An acidic surface interspersed with hydrophobic side chains and exposed backbone poses a chemical problem: a binder has to cover the nonpolar parts without stranding carboxylates or peptide groups away from water. Here that surface belonged to a bacterial HicB family antitoxin of a type II toxin-antitoxin system, and the binder was an antibody Fv. All structures were model-generated and all binding effects were predicted from them, not measured.

Target: MKVTSYFEGTYPNITRWLTHGWIEIGEDEYSESFIRALDEGGMVWEGESSYKTIDQALQDLEAGLEAIIEDFGI

Starting Fv: VH: EVQLVQSGAEVKKPGESLKISCKGSGYNFNYGFLGWVRQMPGEGLEWLGIIYPGLSATKYSPSFQGQVTISVDKSINTAYLHWSSLKASDTAMYFCARDPYHEYGDYPRRRDSGPWGQGTLVTVSS VL: EIQMTQSPSTLSASVGDRVTITCRASQSIRKNLAWYQQKPGKAPKLLIYKASRLQSGVPSRFSASGSGTEFTLTISGLQPDDFATYYCQQIPPTPWAFGQGTKVEIK

Predicted starting complex, target first:
Amino acid sequence: MKVTSYFEGTYPNITRWLTHGWIEIGEDEYSESFIRALDEGGMVWEGESSYKTIDQALQDLEAGLEAIIEDFGI
Amino acid sequence: EVQLVQSGAEVKKPGESLKISCKGSGYNFNYGFLGWVRQMPGEGLEWLGIIYPGLSATKYSPSFQGQVTISVDKSINTAYLHWSSLKASDTAMYFCARDPYHEYGDYPRRRDSGPWGQGTLVTVSS
Amino acid sequence: EIQMTQSPSTLSASVGDRVTITCRASQSIRKNLAWYQQKPGKAPKLLIYKASRLQSGVPSRFSASGSGTEFTLTISGLQPDDFATYYCQQIPPTPWAFGQGTKVEIK
């Protein structure tokens, strides 16, 4: 898509991460976190067990991904 | 079982080149960062740099930038630390280690250990 | 560039003691910290990752806490096997800086 979506403008680090891996939102059998970032090598970041809103969960992931994206060079 | 096996001890003279190796097994070598760590005799641990083998992405400690080269041969699941010209001050124990940050799990996702190689002693003396 | 400072550099303790080692980061690293144990002549062993997560196979007498700039490793009921040098490491991002180490010695 040539036009930047609202999501891409609001969450640039998440958008950049998605060129390499994926995210999971919701409860998971093996993790107590509500939101996570992953690649084919496994989980690279996880958040808290709960958040007041989905936006707060995404904001936490956005902030956490900065260091990860730096090391990945993506 | 995840293992990192390093090449044997080296005795070298200043000015010589050297490439030491770290062979990974028991996991998908293309994923996860692999790092090199130096420990000078009687001293602490120093991070040298990392490589993400599947991406061939490397990062170096500023203190070691230009002094060593980190590379991989993915066909044999092996990473290398390479000096073009050794100095006496390069005498140290060198470890490779997988980053504990990735939770590499076949089942369950938790890792049973964050492996380090056994170390390679490099002695550089005239 | 993030600098990691451990304290104390050395501590003397007896079997059964509760010991605490502190690691401070020069700026916030969130929960991006690992703890290692190293015995002479051996490779370091991962104890704790993501500031507080106990690695599989590590005895429950080891625990850790902290976020931001201050982190602690605690050994409750020190055993003979626990006399070693302990390192913290900021990870990620690069540089993956180590603290200078804390040697735990028998009193």
């Amino acid at each position: 898509m040539k036009v930047t979506s609202y999501f891409e403008g609001t969450y640039p680090n998440i958008t950049r991460w998605l060129t390499h891996g994926w995210i999971e939102i919701g409860e998971d059998e093996y993790s107590e976190s509500f939101i996570r970032a992953l690649d084919e090598g496994g989980m690279v970041w996880e958040g808290e067990s709960s958040y007041k809103t989905i936006d707060q969960a995404l904001q936490d992931l956005e902030a956490g991904l900065e260091a990860i994206i730096e090391d990945f060079g993506i | 079982e995840v293992q990192l096996v390093q090449s044997g001890a080296e005795v070298k003279k200043p000015g010589e080149s050297l490439k030491i190796s770290c062979k990974g097994s028991g996991y998908n070598f293309n994923y996860g960062f692999l790092g090199w760590v130096r420990q000078m005799p009687g001293e602490g641990l120093e991070w040298l740099g990392i490589i993400y083998p599947g991406l061939s992405a490397t990062k170096y400690s500023p203190s070691f930038q230009g002094q060593v080269t980190i590379s991989v041969d993915k066909s044999i699941n092996t990473a290398y630390l390479h000096w073009s010209s050794l100095k006496a001050s390069d005498t140290a124990m060198y470890f490779c280690a997988r980053d504990p940050y990735h939770e590499y799990g076949d089942y369950p996702r938790r890792r049973d250990s964050g492996p380090w190689g056994q170390g390679t002693l490099v002695t550089v003396s005239s | 560039e993030i600098q990691m400072t451990q304290s104390p550099s050395t501590l003397s303790a007896s079997v059964g003691d509760r010991v605490t080692i502190t690691c401070r980061a020069s700026q916030s690293i969130r929960k991006n910290l690992a703890w290692y144990q190293q015995k002479p002549g051996k490779a370091p062993k991962l104890l704790i990752y993501k500031a507080s997560r106990l690695q599989s196979g590590v005895p429950s007498r080891f625990s850790a806490s902290g976020s931001g700039t201050e982190f602690t490793l605690t050994i409750s009921g020190l055993q003979p096997d626990d006399f070693a040098t302990y390192y913290c490491q900021q990870i990620p991002p690069t540089p993956w800086a180590f603290g200078q180490g804390t040697k735990v010695e028998i009193k």

Numbering runs sequentially along each chain, not by an antibody scheme. Antibody residues are labelled heavy or light, and all others belong to the target.

Round 1 tested heavy p.Tyr31Asp + p.His102Thr. The tyrosine had hydrogen-bonded to target Glu40 and rested against it and Gly41, while the histidine lay against Val44 and Phe72. Set against the starting design, the variant was predicted to be a far weaker binder. No reliable pose emerged. Repulsion from Glu40 and lost hydrophobic packing were both plausible causes, but could not be separated.

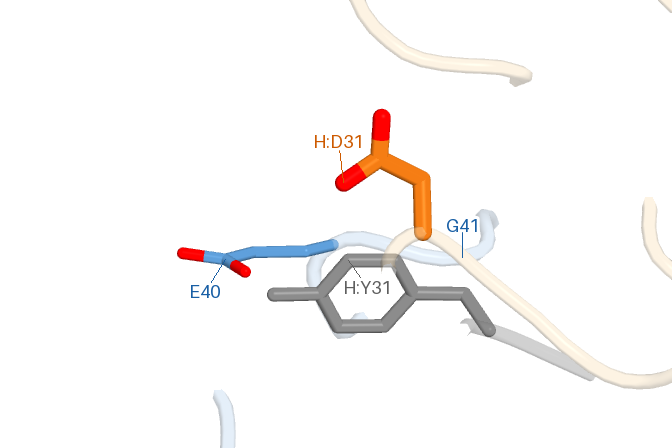
Heavy p.Tyr31Asp beside target Glu40 and Gly41, with the old side chain gray, the new one orange and target residues blue. These views use one predicted model apiece and draw its polar contacts as dashes; the text goes by what most predictions agree on, which may be fewer bonds.

Round 2 made heavy p.Phe33Val, replacing a CDR-H1 ring that touched target Asp71 and Phe72. The computed outcome was strongly positive for binding, and this became the best design so far. Valine kept only the Phe72 contact. Heavy Tyr31 and heavy Tyr52 now reached His20, although light Lys31 lost its salt bridge to Glu48. The smaller side chain probably let the neighbouring loops settle against the target.

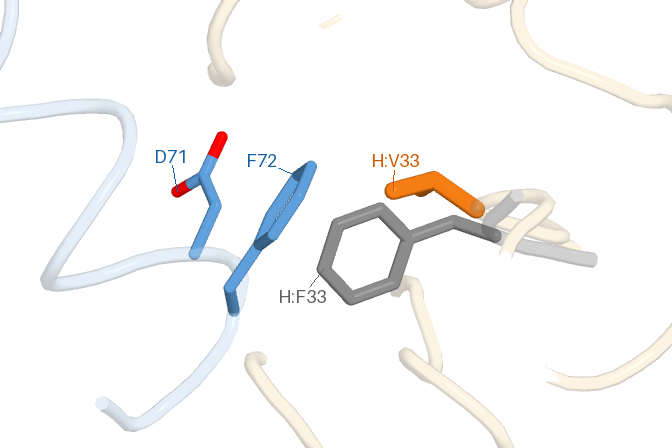
Heavy p.Phe33Val with target Asp71 and Phe72.

Round 3 introduced heavy p.Tyr31Leu + p.Glu103Asp. The tyrosine had covered target His20, Asp39, Glu40 and Gly41, whereas the glutamate only grazed Gly41 through Met43. The pair was a predicted gain for binding and was kept. Leucine touched Glu40 and aspartate brushed Gly41. Heavy Leu55 gained packing with His20 and Phe72, and heavy Ala57 with Phe72, while heavy Tyr52 lost its hydrogen bond to His20. Better seating of CDR-H2 may have explained the gain, though neither substitution could be credited alone.

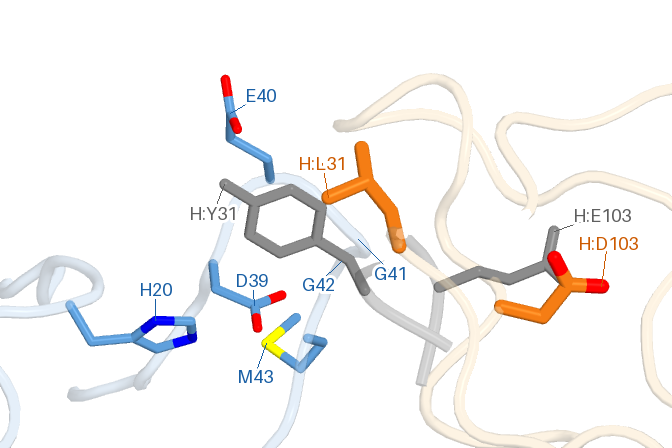
Heavy p.Tyr31Leu + p.Glu103Asp with target His20 and Asp39 through Met43.

Round 4 removed two hydroxyls with heavy p.Tyr101Phe + p.Tyr107Phe. Heavy Tyr101 had lain along target Met43 through Glu46, hydrogen-bonding to the backbone and side chain of Glu46, and heavy Tyr107 had touched Leu38. Predicted affinity stood about level with that of the best design so far, which was retained. Heavy Phe101 preserved the packing without the hydrogen bonds, heavy Phe107 skimmed Tyr30, and light Lys50 gained a salt bridge to Glu46. Either the hydroxyls contributed little or the new bridge compensated.

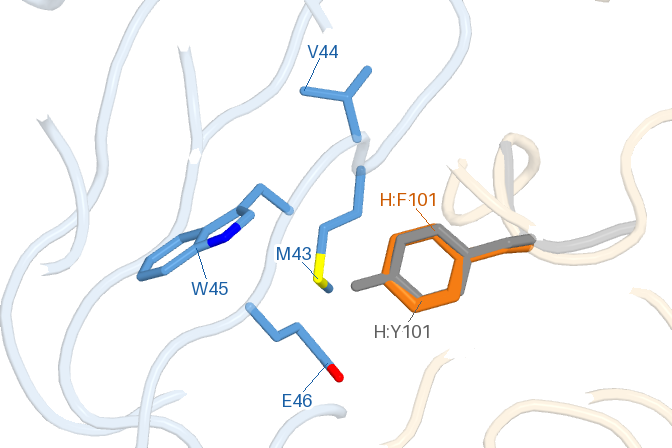
Heavy p.Tyr101Phe with target Met43, Val44, Trp45 and Glu46.

Round 5 combined heavy p.Gly105Thr + light p.Pro93Met. The glycine had just reached target Gly41, and the proline had rested on Ala67. In the model, the pair appeared to impair binding severely, and it was dropped. Threonine found no stable partner, while methionine contacted Ile68. Heavy Tyr104 gained contact with Gly41, but heavy Tyr101 left Met43 and Val44, and heavy Lys59 lost packing with Asp71. Added bulk at either site may have unseated these neighbours.

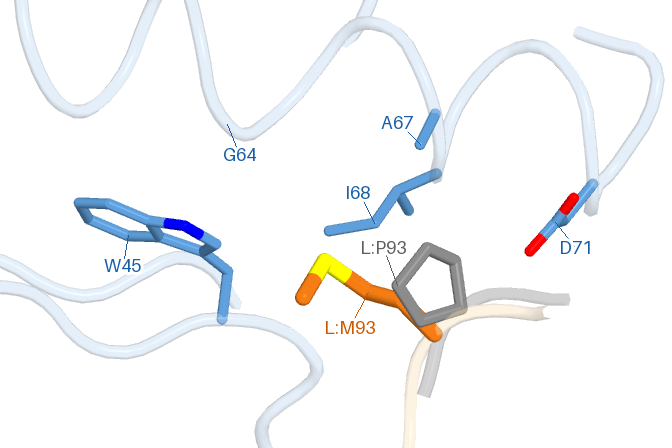
Light p.Pro93Met with target Trp45, Gly64, Ala67, Ile68 and Asp71.

Round 6 tested heavy p.Tyr52His + p.Gly105Ser + p.Tyr107Pro. Heavy Tyr52 had hydrogen-bonded to target Asp39 and touched Phe72, the glycine had grazed Gly41, and heavy Tyr107 had met Leu38. The predicted advantage went to the variant, which became the best design so far. Histidine kept Phe72, serine lightly touched Tyr30 and Met43, and proline took over Tyr30 from heavy Pro108. Heavy Asp103 formed a backbone-to-backbone hydrogen bond with Met43, and heavy Leu31 and heavy Tyr104 closed onto Gly41, although CDR-H2 lost some packing. Together the substitutions probably shaped CDR-H3 to follow the target's glycine-containing loop.

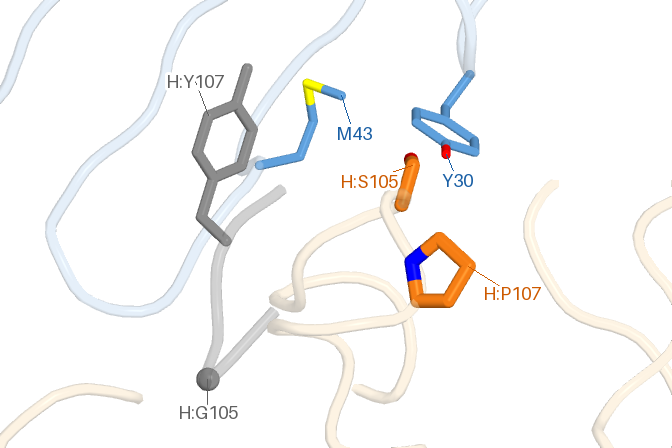
Heavy p.Gly105Ser + p.Tyr107Pro with target Tyr30 and Met43, the previous binder overlaid on the new pose.

Round 7 made heavy p.Ser105Phe + heavy p.Asp106Glu + light p.Pro93Ala. The serine had brushed target Tyr30 and Met43, the aspartate had packed against Tyr30, and the proline against Ala67. The variant was predicted to bind far more weakly than the best design so far and was discarded. Phenylalanine spread across Trp22, Leu38 and Glu40 through Gly42, glutamate made no lasting contact, and alanine scarcely reached Ala67 and Asp71. The pose shifted, and heavy Tyr101 lost Val44 and both hydrogen bonds to Glu46, which likely outweighed the new packing.

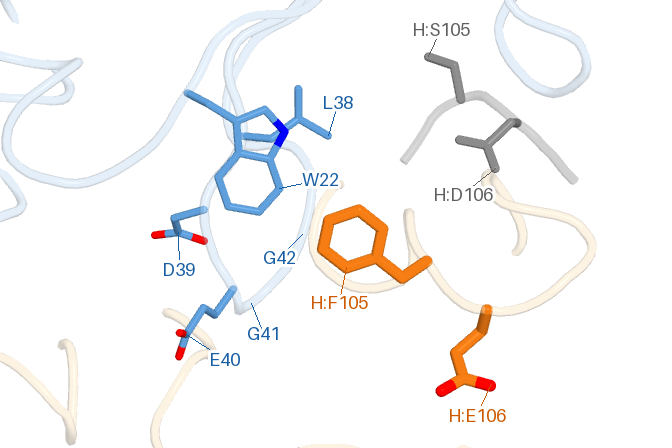
Heavy p.Ser105Phe + p.Asp106Glu with target Trp22 and Leu38 through Gly42, the previous binder overlaid on the new pose.

Round 8 paired heavy p.Ile50Lys + light p.Arg53Phe. The isoleucine had touched target Asp71, and the arginine had formed a salt bridge with Glu46. The computed outcome was strongly negative for binding, so neither was kept. Lysine bridged to Asp71 and phenylalanine met Tyr30, but heavy Tyr101 lost Met43 and Val44, and heavy Leu31 lost Gly41. A new ion pair on the target helix apparently could not replace the hold on the strand.

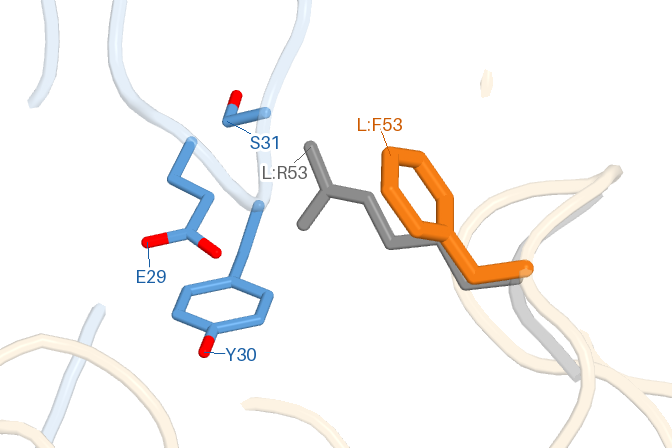
Light p.Arg53Phe with target Glu29, Tyr30 and Ser31, the previous binder overlaid on the new pose.

Round 9 enlarged two residues with heavy p.Ala57Val + p.Tyr101Trp. The alanine had skimmed target Asp71 through Gly73, and the tyrosine had lined Met43 through Glu46. This was a large predicted loss for binding and was set aside. Valine reached Phe72, but tryptophan covered only Val44 and Glu46, without hydrogen bonds. The backbone bond to Met43 disappeared, and heavy Asp106 and heavy Pro107 left Tyr30. The indole may have been too large for a site that had accepted phenylalanine.

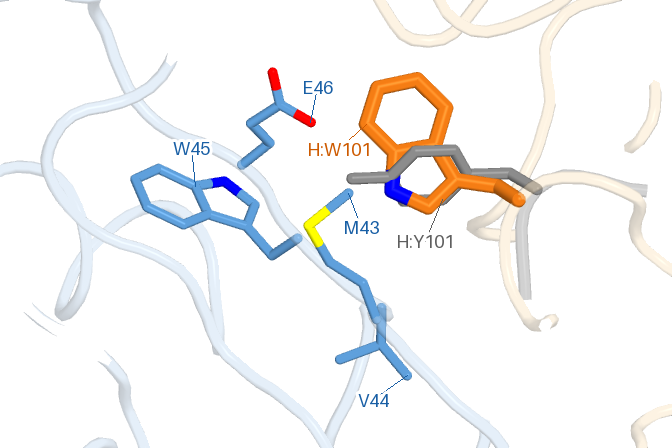
Heavy p.Tyr101Trp with target Met43 through Glu46.

Round 10 made light p.Arg53Lys alone, at the salt bridge to target Glu46. Predicted affinity stood far below that of the best design so far, and arginine stayed. Lysine still formed the bridge, but heavy Tyr101 and heavy Asp103 lost their bonds to the target backbone, and heavy Tyr104 left Gly41. Charge alone seemed insufficient, and arginine's reach and flat guanidinium group may have kept CDR-H3 aligned.

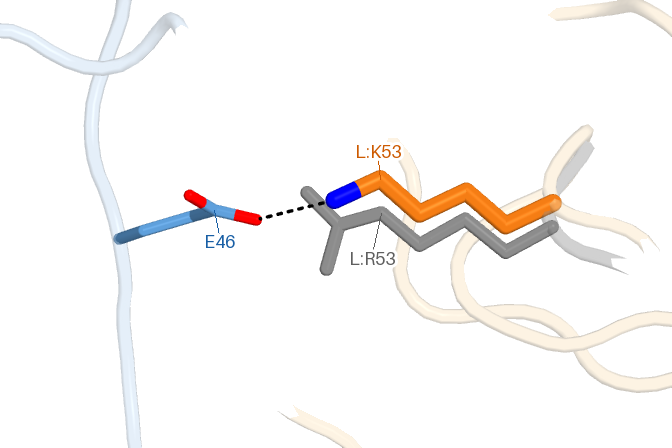
Light p.Arg53Lys with target Glu46.

Round 11 combined heavy p.Asp103Asn + light p.Lys50Gly + light p.Thr94Ser. The aspartate had made the backbone bond to target Met43, the lysine had grazed Glu46, and the threonine had packed against and hydrogen-bonded to Asp71. The set appeared to impair modelled binding greatly and was dropped. Asparagine's backbone bonded to Gly41 instead, glycine had no stable contact, and serine kept the hydrogen bonds without the packing. Heavy Tyr101 also lost Trp45 and its bond to the Glu46 backbone, suggesting that CDR-H3 had slipped out of register.

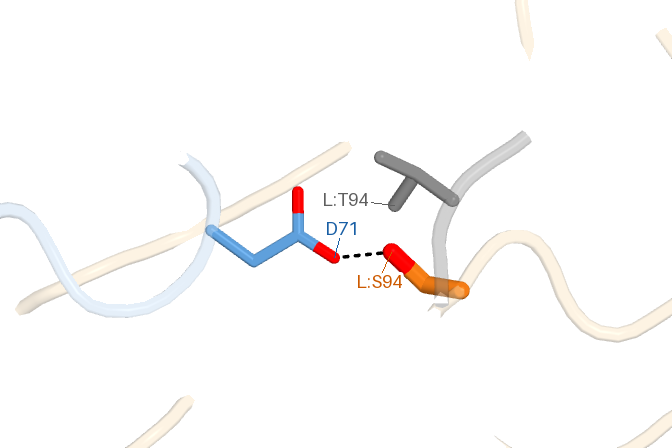
Light p.Thr94Ser with target Asp71.

Round 12 tested light p.Arg30Gln, where arginine had bridged target Glu48 and Asp60. The predicted advantage stayed with the best design so far, by a wide margin. Glutamine only brushed Trp45, and heavy Tyr101 lost its bond to the Glu46 backbone. Heavy Arg109 gained bridges to Glu24 and Asp28 but also approached the like-charged Arg36. A neutral amide presumably could not satisfy the two carboxylates left behind.

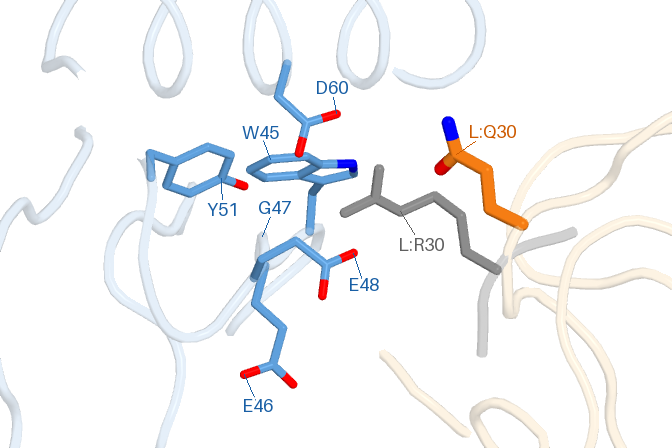
Light p.Arg30Gln with target Trp45 through Glu48, Tyr51 and Asp60.

Round 13 introduced heavy p.Ala57Tyr + heavy p.Tyr101Arg + light p.Pro92Gly. The alanine had skimmed target Asp71 through Gly73, the tyrosine had lined Met43 through Glu46, and the proline had just touched Val44. The variant was a far weaker predicted binder and was discarded. Heavy Tyr57 covered Asp71 through Gly73 and bonded to the Glu70 backbone, while glycine had no lasting partner. Arginine left the strand for Ile68 and a salt bridge with Asp71, and the pose shifted. Losing the aromatic hold on the strand probably contributed.

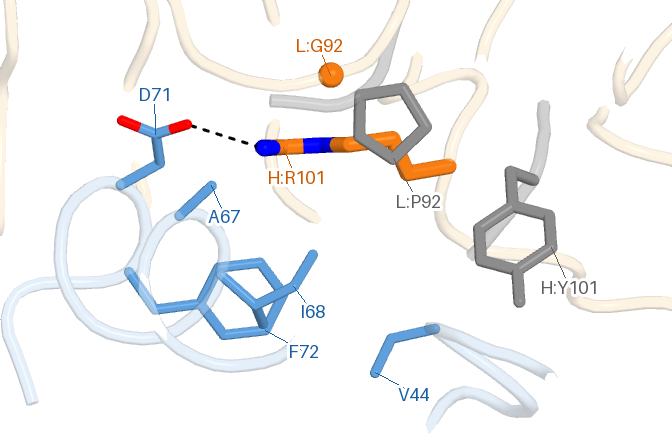
Heavy p.Tyr101Arg + light p.Pro92Gly with target Val44, Ala67, Ile68, Asp71 and Phe72, the previous binder overlaid on the new pose.

Round 14 made heavy p.Ser105Met, where serine had lightly touched target Tyr30 and Met43. The computed outcome was negative for binding, and serine stayed. Methionine only grazed Gly42, heavy Asp103 lost its bond to Met43, and heavy Tyr104 left Gly42. As with threonine and phenylalanine here, extra bulk may have disturbed the loop's shape.

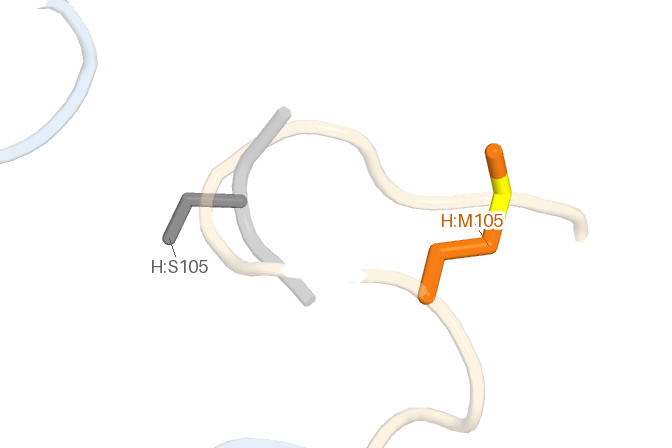
Heavy p.Ser105Met, the previous binder overlaid on the new pose, with no target residue near enough to draw.

Round 15 tested heavy p.Asp103Ser at the backbone bond to target Met43. It was a predicted loss for binding and was not kept. Serine held no stable contact, and heavy Tyr104 lost Gly41. Since the bond had involved only main-chain atoms, aspartate's side chain probably acted indirectly, by supporting the loop conformation.

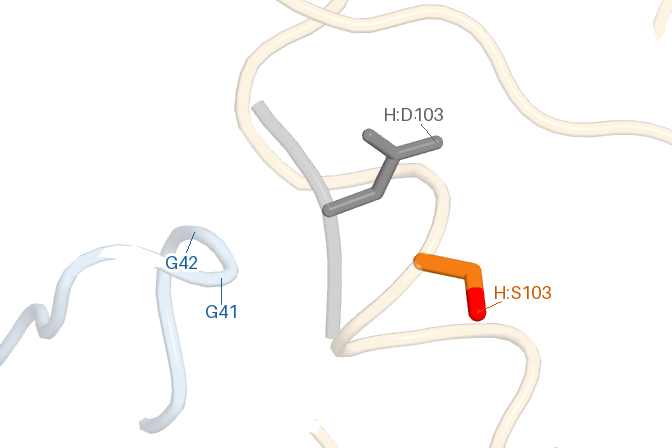
Heavy p.Asp103Ser with target Gly41 and Gly42.

The overall best design came from round 6 and carried heavy p.Tyr31Leu + p.Phe33Val + p.Tyr52His + p.Glu103Asp + p.Gly105Ser + p.Tyr107Pro. Its interface was modelled with confidence, and it was predicted to bind far better than the start.

Final Fv: VH: EVQLVQSGAEVKKPGESLKISCKGSGYNFNLGVLGWVRQMPGEGLEWLGIIHPGLSATKYSPSFQGQVTISVDKSINTAYLHWSSLKASDTAMYFCARDPYHDYSDPPRRRDSGPWGQGTLVTVSS VL: EIQMTQSPSTLSASVGDRVTITCRASQSIRKNLAWYQQKPGKAPKLLIYKASRLQSGVPSRFSASGSGTEFTLTISGLQPDDFATYYCQQIPPTPWAFGQGTKVEIK

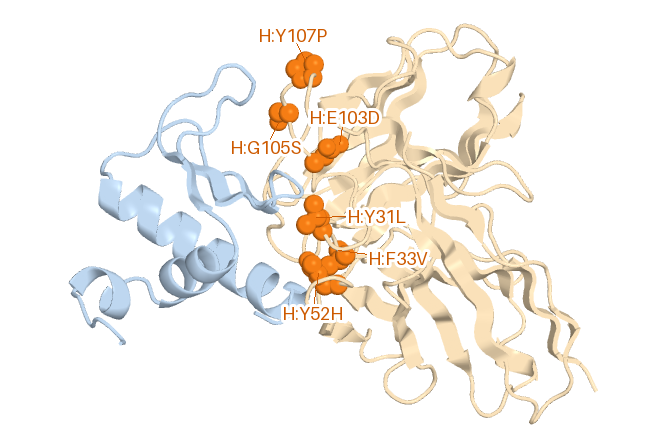
The whole final complex, with the target pale blue, the binder pale orange and side chains that differ from the start as orange spheres.

The predictions favored arginines facing the target's acids: light Arg30 at Glu48 and Asp60, and light Arg53 at Glu46, where even lysine fell short. Around Phe72 they favored a compact hydrophobic residue, heavy Val33, in a patch shared with heavy His52, heavy Leu55 and heavy His102. Heavy Lys59 paired with Glu70 and Asp71, and light Thr94 hydrogen-bonded to Asp71, although neither was tested alone.

Along Met43 through Glu46, the favored designs placed a six-membered aromatic ring at heavy position 101. They followed the adjoining target loop with aspartate at heavy 103 and a small residue at heavy 105, while heavy Pro107 met Tyr30. The predictions argued against replacing either of those light-chain arginines, adding bulk at heavy 105, or gaining contacts elsewhere at the cost of CDR-H3's fit to the target strand and loop.